The target was a PD(D/E)XK endonuclease domain-containing protein from Bacillales.

Target sequence: MAHETITKGRHSELLAQTALLANGWSVAEPIAPEPFDLVARAPGTTEWRRIQIKSARVRDDRKDQVVCNARKNNGKPYEISDCDLFIAVLNGEVFMFENREITEYWVGVDLIDTKWTRLSTGIESLKTIESGADN

Starting binder sequence: MTKREREIAYLEYRIAQYEAYLAELKVQIRNASSPERRRILRKAQKIARVFKIFQLEELMELRAQ

Here is the predicted structure of the unmutated complex.
């Protein structure tokens, strides 16, 4: 359903923005449609990076692999002229990596932190304080 | 320019940008106005170092082709 698809996409976008803000990035959204979902600026720089936000999932037929589908509606990859970075959201966890102009990004579950940069959402900090657990 | 040559040039450009950013972060961390600002900048430094390493690895793979 188009409504359900829109809601899921907005949820991932909000989580990505939460993670960026928690890591000190400035974040802005385009008013009109663009090939990217947002622009963000890392702390201490003047450079704004164009970011596309995608869902990632563990493959049903391969439980040890994660895939992030980065195809445009026409089946082609995002070009460097379209966006600079991807954010992949996997089960509430947020990862970021450079656009390499390929349609799919694959990584083994055990290797995800060796290929994609994890962004804390800041929620774990609050959970740690409230629970007193070592997280 | 071939596709491979464009990819290499882009990676070299991105690596240079991360190196410049890391150099600027070093100065800003030293001069941070508060412990909280310094903590944010150190997080950014860690992220940028990881990004640079990933781009260097990709570049080495492309050059080996």
């Amino acid at each position: 359903m188009a409504h359900e698809t829109i809601t899921k996409g907005r949820h991932s976008e909000l989580l990505a923005q939460t993670a960026l803000l928690a890591n000190g990035w400035s974040v802005a959204e385009p008013i009109a449609p663009e090939p990217f979902d947002l622009v963000a600026r890392a702390p201490g720089t003047t450079e704004w990076r164009r970011i596309q936000i995608k869902s990632a999932r563990v493959r049903d037929d391969r439980k040890d692999q994660v895939v992030c589908n980065a195809r445009k509606n026409n089946g082609k990859p995002y070009e460097i002229s379209d966006c600079d970075l991807f954010i992949a959201v996997l089960n509430g966890e947020v990862f970021m990596f450079e656009n390499r102009e390929i349609t799919e990004y694959w990584v083994g579950v055990d290797l995800i932190d060796t290929k994609w940069t994890r962004l804390s959402t800041g929620i774990e900090s609050l959970k740690t304080i409230e629970s007193g657990a070592d997280n | 320019m071939t596709k491979r040559e464009r990819e290499i040039a882009y990676l070299e450009y991105r690596i240079a940008q991360y190196e410049a950013y890391l150099a600027e972060l070093k100065v800003q961390i030293r001069n941070a106005s508060s412990p909280e600002r310094r903590r944010i900048l150190r997080k950014a430094q860690k992220i940028a170092r990881v990004f640079k390493i990933f781009q260097l690895e990709e570049l080495m793979e492309l050059r080996a082709q």

All structures and binding effects were predicted by computation, and none was measured.

The first candidate put arginine in place of the binder's Tyr21 and leucine in place of Phe54. Tyr21, on helix 1, had lain against target Ala42 and Thr45 and hydrogen-bonded to the Pro43 backbone; Phe54, on helix 2, had covered target Thr114, Lys115 and Trp116. Predicted binding was far weaker. No reliable binding mode emerged to show which substitution was responsible.

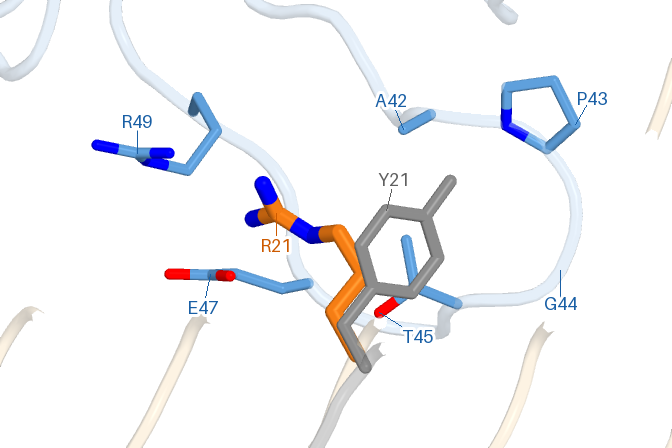
Arginine (orange) in place of Tyr21 (gray), overlaid on the earlier pose near target Ala42, Pro43, Thr45 and Arg49 (blue). In every panel, a dashed line is a polar contact in that particular model; only those that persist from model to model count as bonds in the text.

Again from the starting sequence, lysine replaced Arg37, which had grazed target Pro43 and Gly44, and tyrosine replaced Phe51, which had rested on target Leu85, Met96, Phe97, Glu98 and Thr117. This candidate ranked far lower. Its position was uncertain, so contacts offered no explanation.

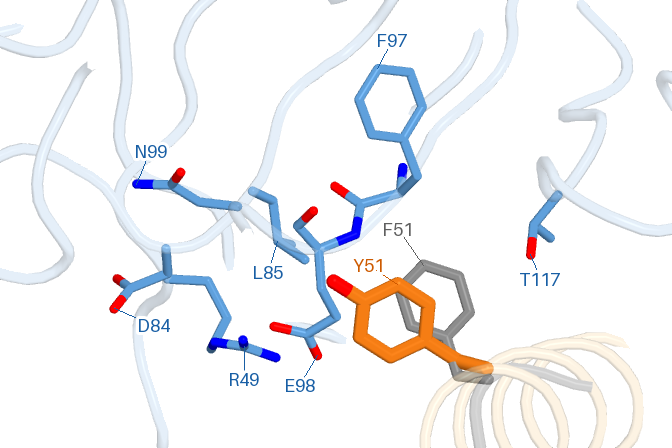
Tyrosine in place of Phe51, overlaid on the earlier pose near target Leu85, Phe97, Glu98 and Thr117.

Arginine in place of Tyr21, at the target's Pro43 loop, was next paired with lysine in place of Phe54, beside target Lys115. Predicted affinity decreased sharply, and the complex could not be modelled reliably. Arg21, shared with the first candidate, may have suited that loop poorly, although it was never tested alone.

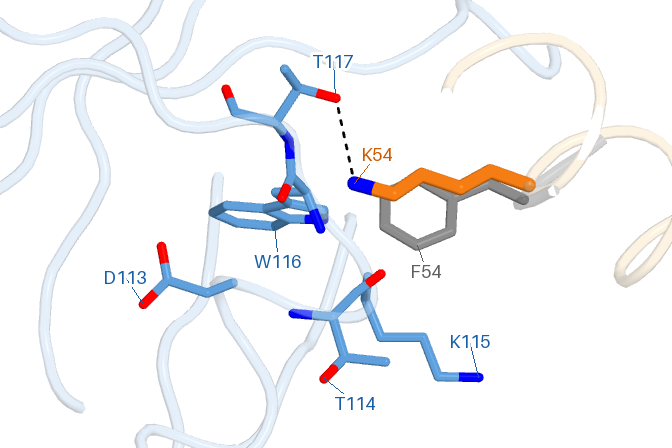
Lysine in place of Phe54, near target Thr114, Lys115 and Trp116.

Another candidate carried glutamine in place of Glu7, which had no lasting target contact, and asparagine in place of Lys43, which had hydrogen-bonded to the backbone of target Ala22. It was predicted to bind more tightly and became the parent sequence. Asn43 hydrogen-bonded to target Asn23, while Gln7 brushed target Arg100. Either the new bond or the removal of negative charge near an acidic target region may have helped.

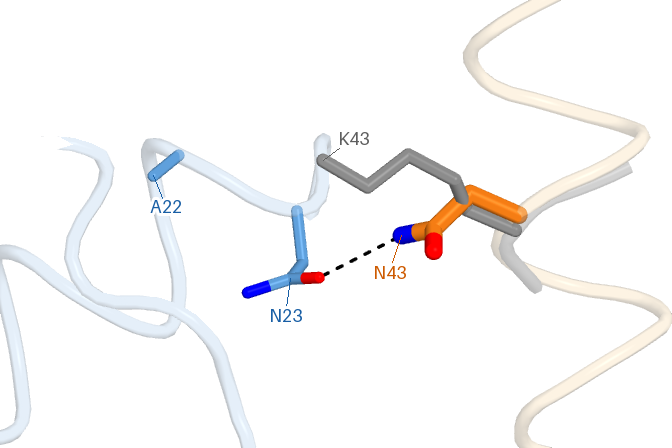
Asparagine in place of Lys43, near target Ala22 and Asn23.

On helix 2, leucine in place of Ala44 and valine in place of Ile47 altered residues that had touched target Pro43 and Asn23, respectively. The pair was predicted to impair binding severely, leaving no dependable pose. Leucine may have been too bulky where alanine had fitted, though shortening the isoleucine could also have mattered.

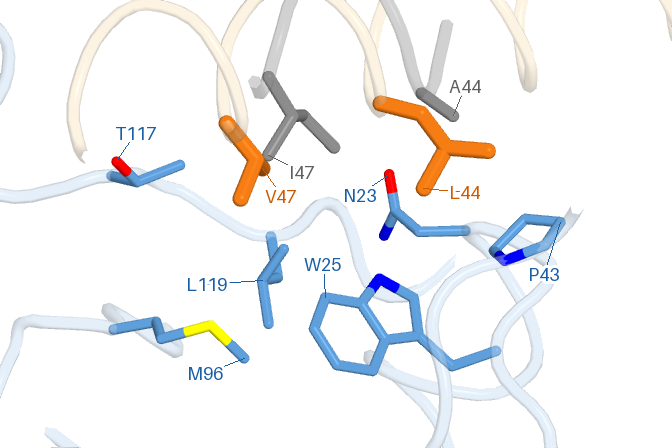
Leucine in place of Ala44 and valine in place of Ile47, near target Asn23, Trp25 and Pro43.

Arginine then replaced Tyr18, which had hydrogen-bonded to and leaned on target Glu98, while histidine replaced Asn43, the partner of target Asn23. The candidate ranked far below the parent sequence and could not be placed with confidence. Disturbing hydrogen bonds on both helices was a plausible cause.

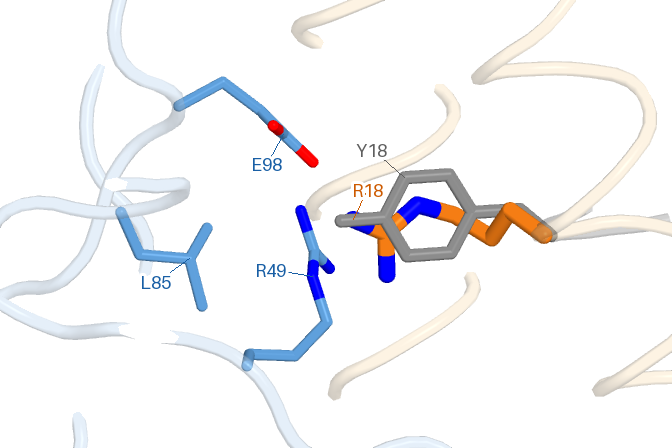
Arginine in place of Tyr18, overlaid on the earlier pose near target Arg49, Leu85 and Glu98.

Lysine in place of Gln7, which had skimmed target Arg100, came with isoleucine in place of Phe54, which had spanned target Thr114 to Thr117. Predicted affinity was essentially unchanged, and the parent sequence was retained. Lys7 only grazed target Arg100 and Glu101, and Ile54 kept only target Lys115. Salt bridges to target Glu98 and Arg100 also disappeared, suggesting that neither these nor the ring was essential.

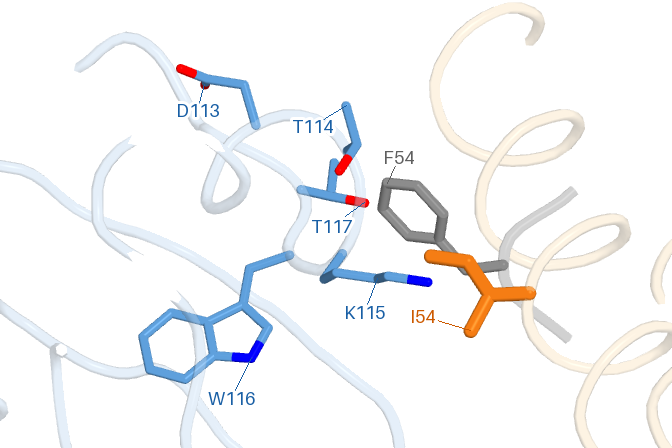
Isoleucine in place of Phe54, near target Thr114 to Thr117.

The next candidate had tyrosine in place of Arg6, which had scarcely reached target Glu101, and tryptophan in place of Glu58, which had formed a salt bridge with target Arg100. Predicted affinity increased, and both substitutions were carried forward. Both rings settled against target Ile80, with Trp58 also covering target Arg100 and Glu101. Binder Gln7 and Gln55 gained hydrogen bonds to target Glu101 and Glu98, respectively. Burying the nonpolar Ile80 side chain probably outweighed the loss of salt bridges and some Phe54 contacts.

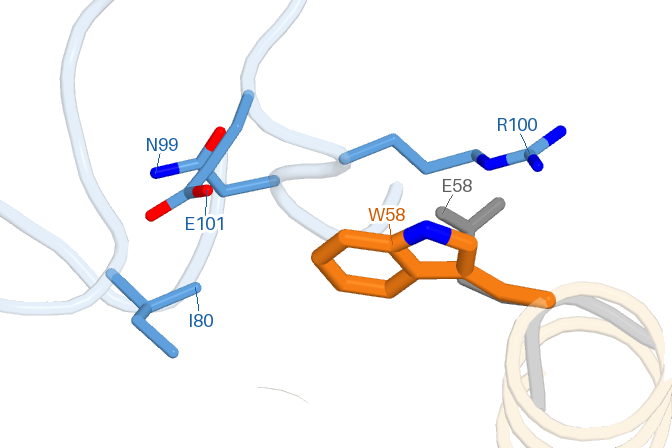
Tryptophan in place of Glu58, with the old binder overlaid on the new pose, near target Ile80, Arg100 and Glu101.

Glutamate was tried in place of Tyr18, a hydrogen-bond partner of target Arg49 and Glu98, with glutamine in place of Arg37, at the fringe of the target's Pro43 loop. The candidate ranked about level and was not kept. Gln37 made no lasting contact. Glu18 formed a salt bridge with target Arg49 but approached the target's like-charged Glu47, so gains and losses may have cancelled.

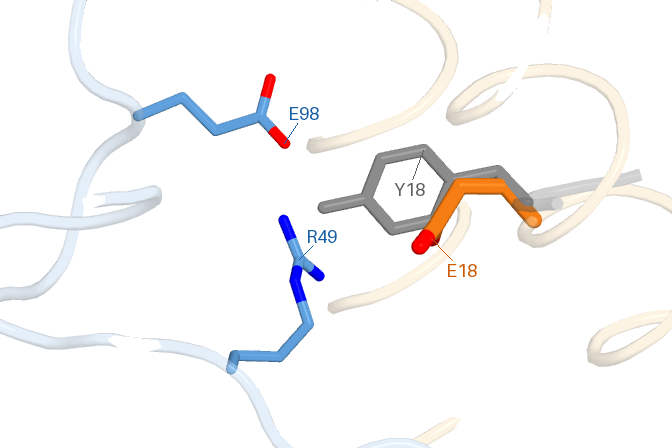
Glutamate in place of Tyr18, near target Arg49 and Glu98.

Glutamate in place of Gln7, which had hydrogen-bonded to target Glu101, accompanied alanine in place of Trp58, which had covered target Ile80, Arg100 and Glu101. Predicted binding was much weaker, with no trustworthy pose. Loss of the large ring and repulsion from target Glu101 were both possible causes.

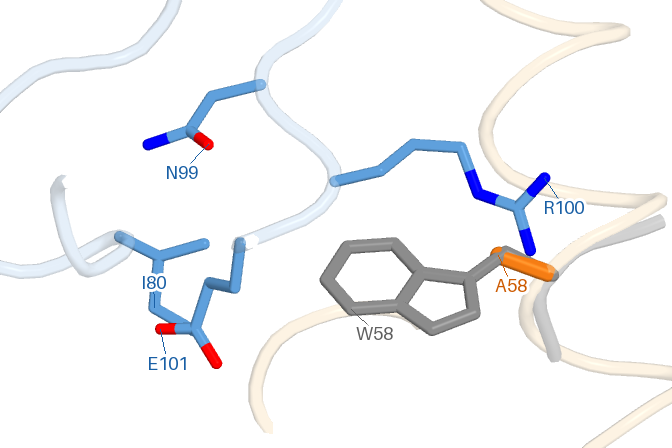
Alanine in place of Trp58, overlaid on the earlier pose near target Ile80, Arg100 and Glu101.

Lysine next replaced Phe51, on the target's Leu85 and Met96 patch, and alanine replaced Gln55, which had hydrogen-bonded to target Glu98. This candidate was predicted to bind more weakly. Lys51 still reached that patch but lost target Phe97, Glu98 and Thr117, and Ala55 made no steady contact. A charge on a nonpolar surface and the missing bond could each have contributed.

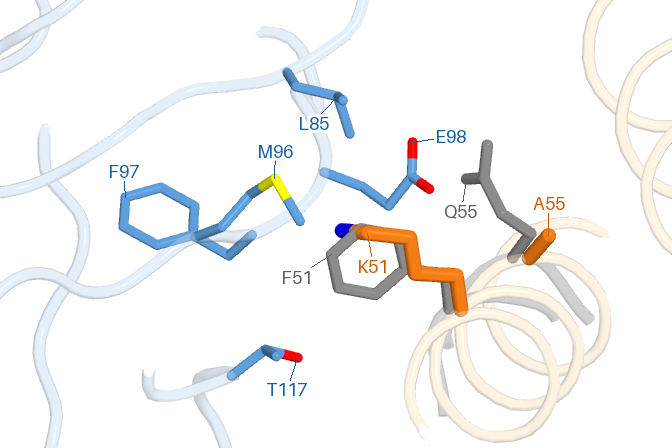
Lysine in place of Phe51 and alanine in place of Gln55, near target Leu85, Met96 and Glu98.

Leucine in place of Tyr18, the partner of target Arg49 and Glu98, was combined with arginine in place of Trp58, over target Ile80, Arg100 and Glu101. Predicted affinity decreased greatly, and the binding mode was unresolved. Leucine could not supply tyrosine's hydrogen bonds, and target Arg100 may have repelled the arginine.

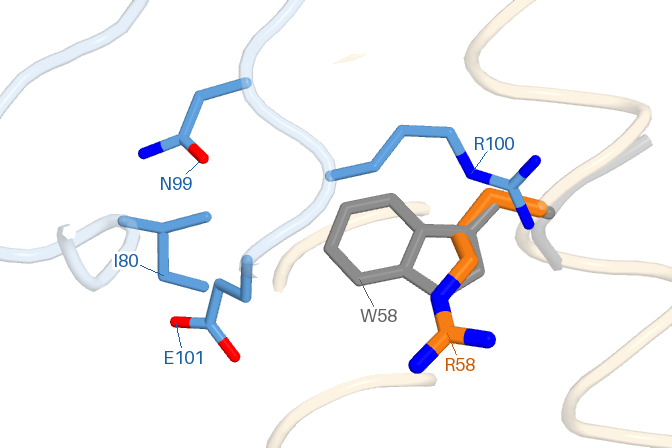
Arginine in place of Trp58, overlaid on the earlier pose near target Ile80, Arg100 and Glu101.

Aspartate in place of Phe54, by then resting only on target Lys115, came with arginine in place of Gln55, the hydrogen-bond partner of target Glu98. Together they were predicted to improve binding and entered the parent sequence. Asp54 formed a salt bridge with target Arg100, as did binder Glu57. Arg55 formed one with target Glu98 and hydrogen-bonded to the target's Asn99 backbone. These complementary charges apparently outweighed the proximity of Arg55 to target Arg100.

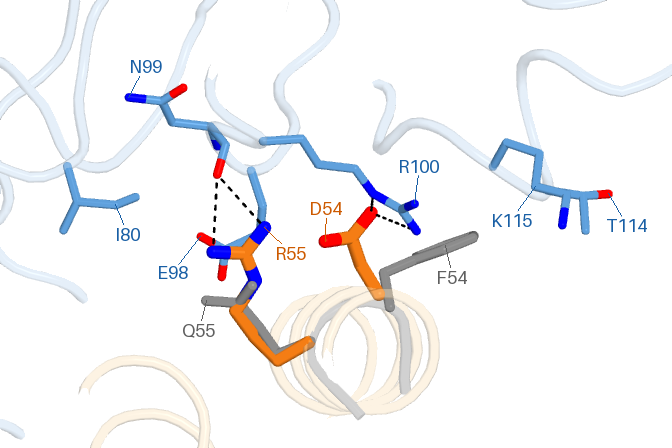
Aspartate in place of Phe54 and arginine in place of Gln55, near target Glu98, Asn99 and Arg100.

Arginine then replaced Ile40, which had touched target Pro43, and tyrosine replaced Phe51, which had lain on target Leu85, Met96 and Glu98. Predicted binding hardly changed, and neither was kept. Arg40 rested on target Gly24, while Tyr51 added hydrogen bonds to target Thr117 and the Met96 backbone. These perhaps only repaid the cost of removing its hydroxyl from water.

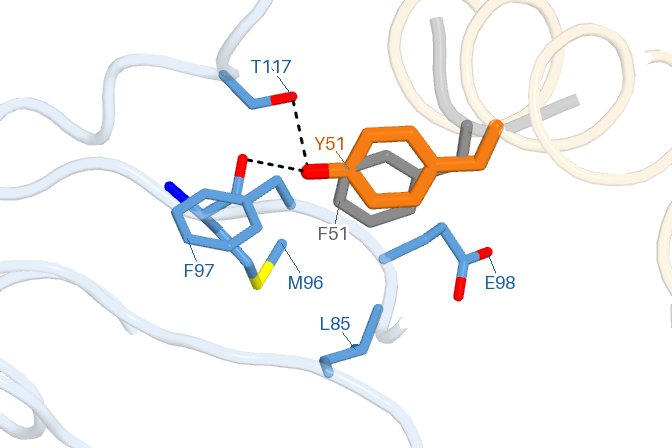
Tyrosine in place of Phe51, near target Leu85, Met96 and Thr117.

Tyrosine in place of Phe51 was also paired with phenylalanine in place of Tyr10, which had touched target Ile80 and hydrogen-bonded to target Asp84. The candidate ranked alongside the parent sequence, which stayed in place. Tyr51 made the same hydrogen bonds, and Phe10 kept the nonpolar contact but lost its bond. Tyrosine at 51 thus seemed tolerated here, leaving the second candidate's decline unexplained.

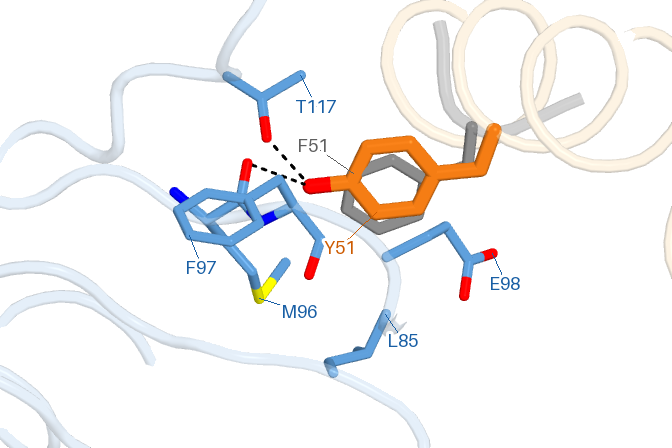
Tyrosine in place of Phe51, near target Met96, Phe97, Glu98 and Thr117.

Glutamine in place of Tyr21 and valine in place of Ile40 changed two residues lying against the target's Pro43 loop. Predicted affinity held steady, and the substitutions were not retained. Gln21 touched target Thr45 and hydrogen-bonded to target Glu47, possibly compensating for the ring, while Val40 still reached target Pro43.

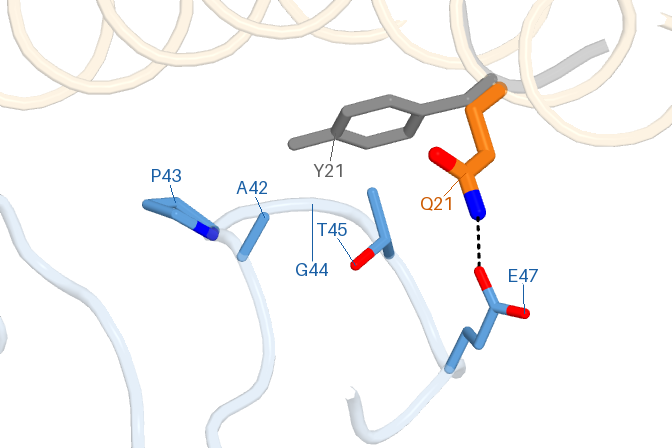
Glutamine in place of Tyr21, near target Pro43, Thr45 and Glu47.

Lysine in place of Phe51, on target Leu85, Met96 and Glu98, was combined with glutamate in place of Trp58, on target Ile80, Arg100 and Glu101. The candidate ranked far lower. Lys51 made only glancing contacts and Glu58 none that lasted, suggesting that two aromatic anchors had been lost together.

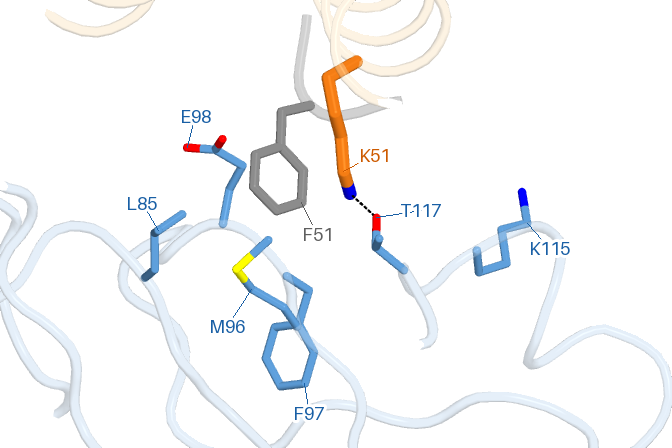
Lysine in place of Phe51, near target Leu85, Met96, Phe97 and Thr117.

The best design was therefore the thirteenth candidate, which had accumulated Tyr6, Gln7, Asn43, Asp54, Arg55 and Trp58. It ranked far higher than the start, with a confidently modelled interface.

Final binder sequence: MTKREYQIAYLEYRIAQYEAYLAELKVQIRNASSPERRRILRNAQKIARVFKIDRLEWLMELRAQ

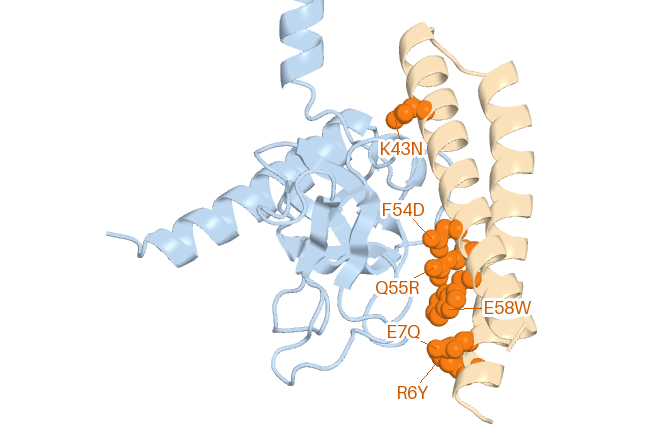
The final complex, with the target pale blue, the binder pale orange and side chains that differ from the start as orange spheres.

Because substitutions came in pairs, preferences at single positions remained inferences. The predictions favored aromatic binder residues on two nonpolar sites: positions 6, 10 and 58 around target Ile80, and position 51 on target Leu85 and Met96. They also favored an acid at 54 facing target Arg100, arginine at 55 facing target Glu98, and neutral hydrogen-bonding residues at 7 and 43. Position 18 accepted tyrosine or glutamate as a partner for target Arg49, while the target's Pro43 loop accommodated tyrosine or glutamine at 21 and a small residue at 44. The predictions disfavored candidates with arginine at 21, arginine or leucine at 18, leucine at 44, lysine at 51, or a small or charged residue in place of Trp58.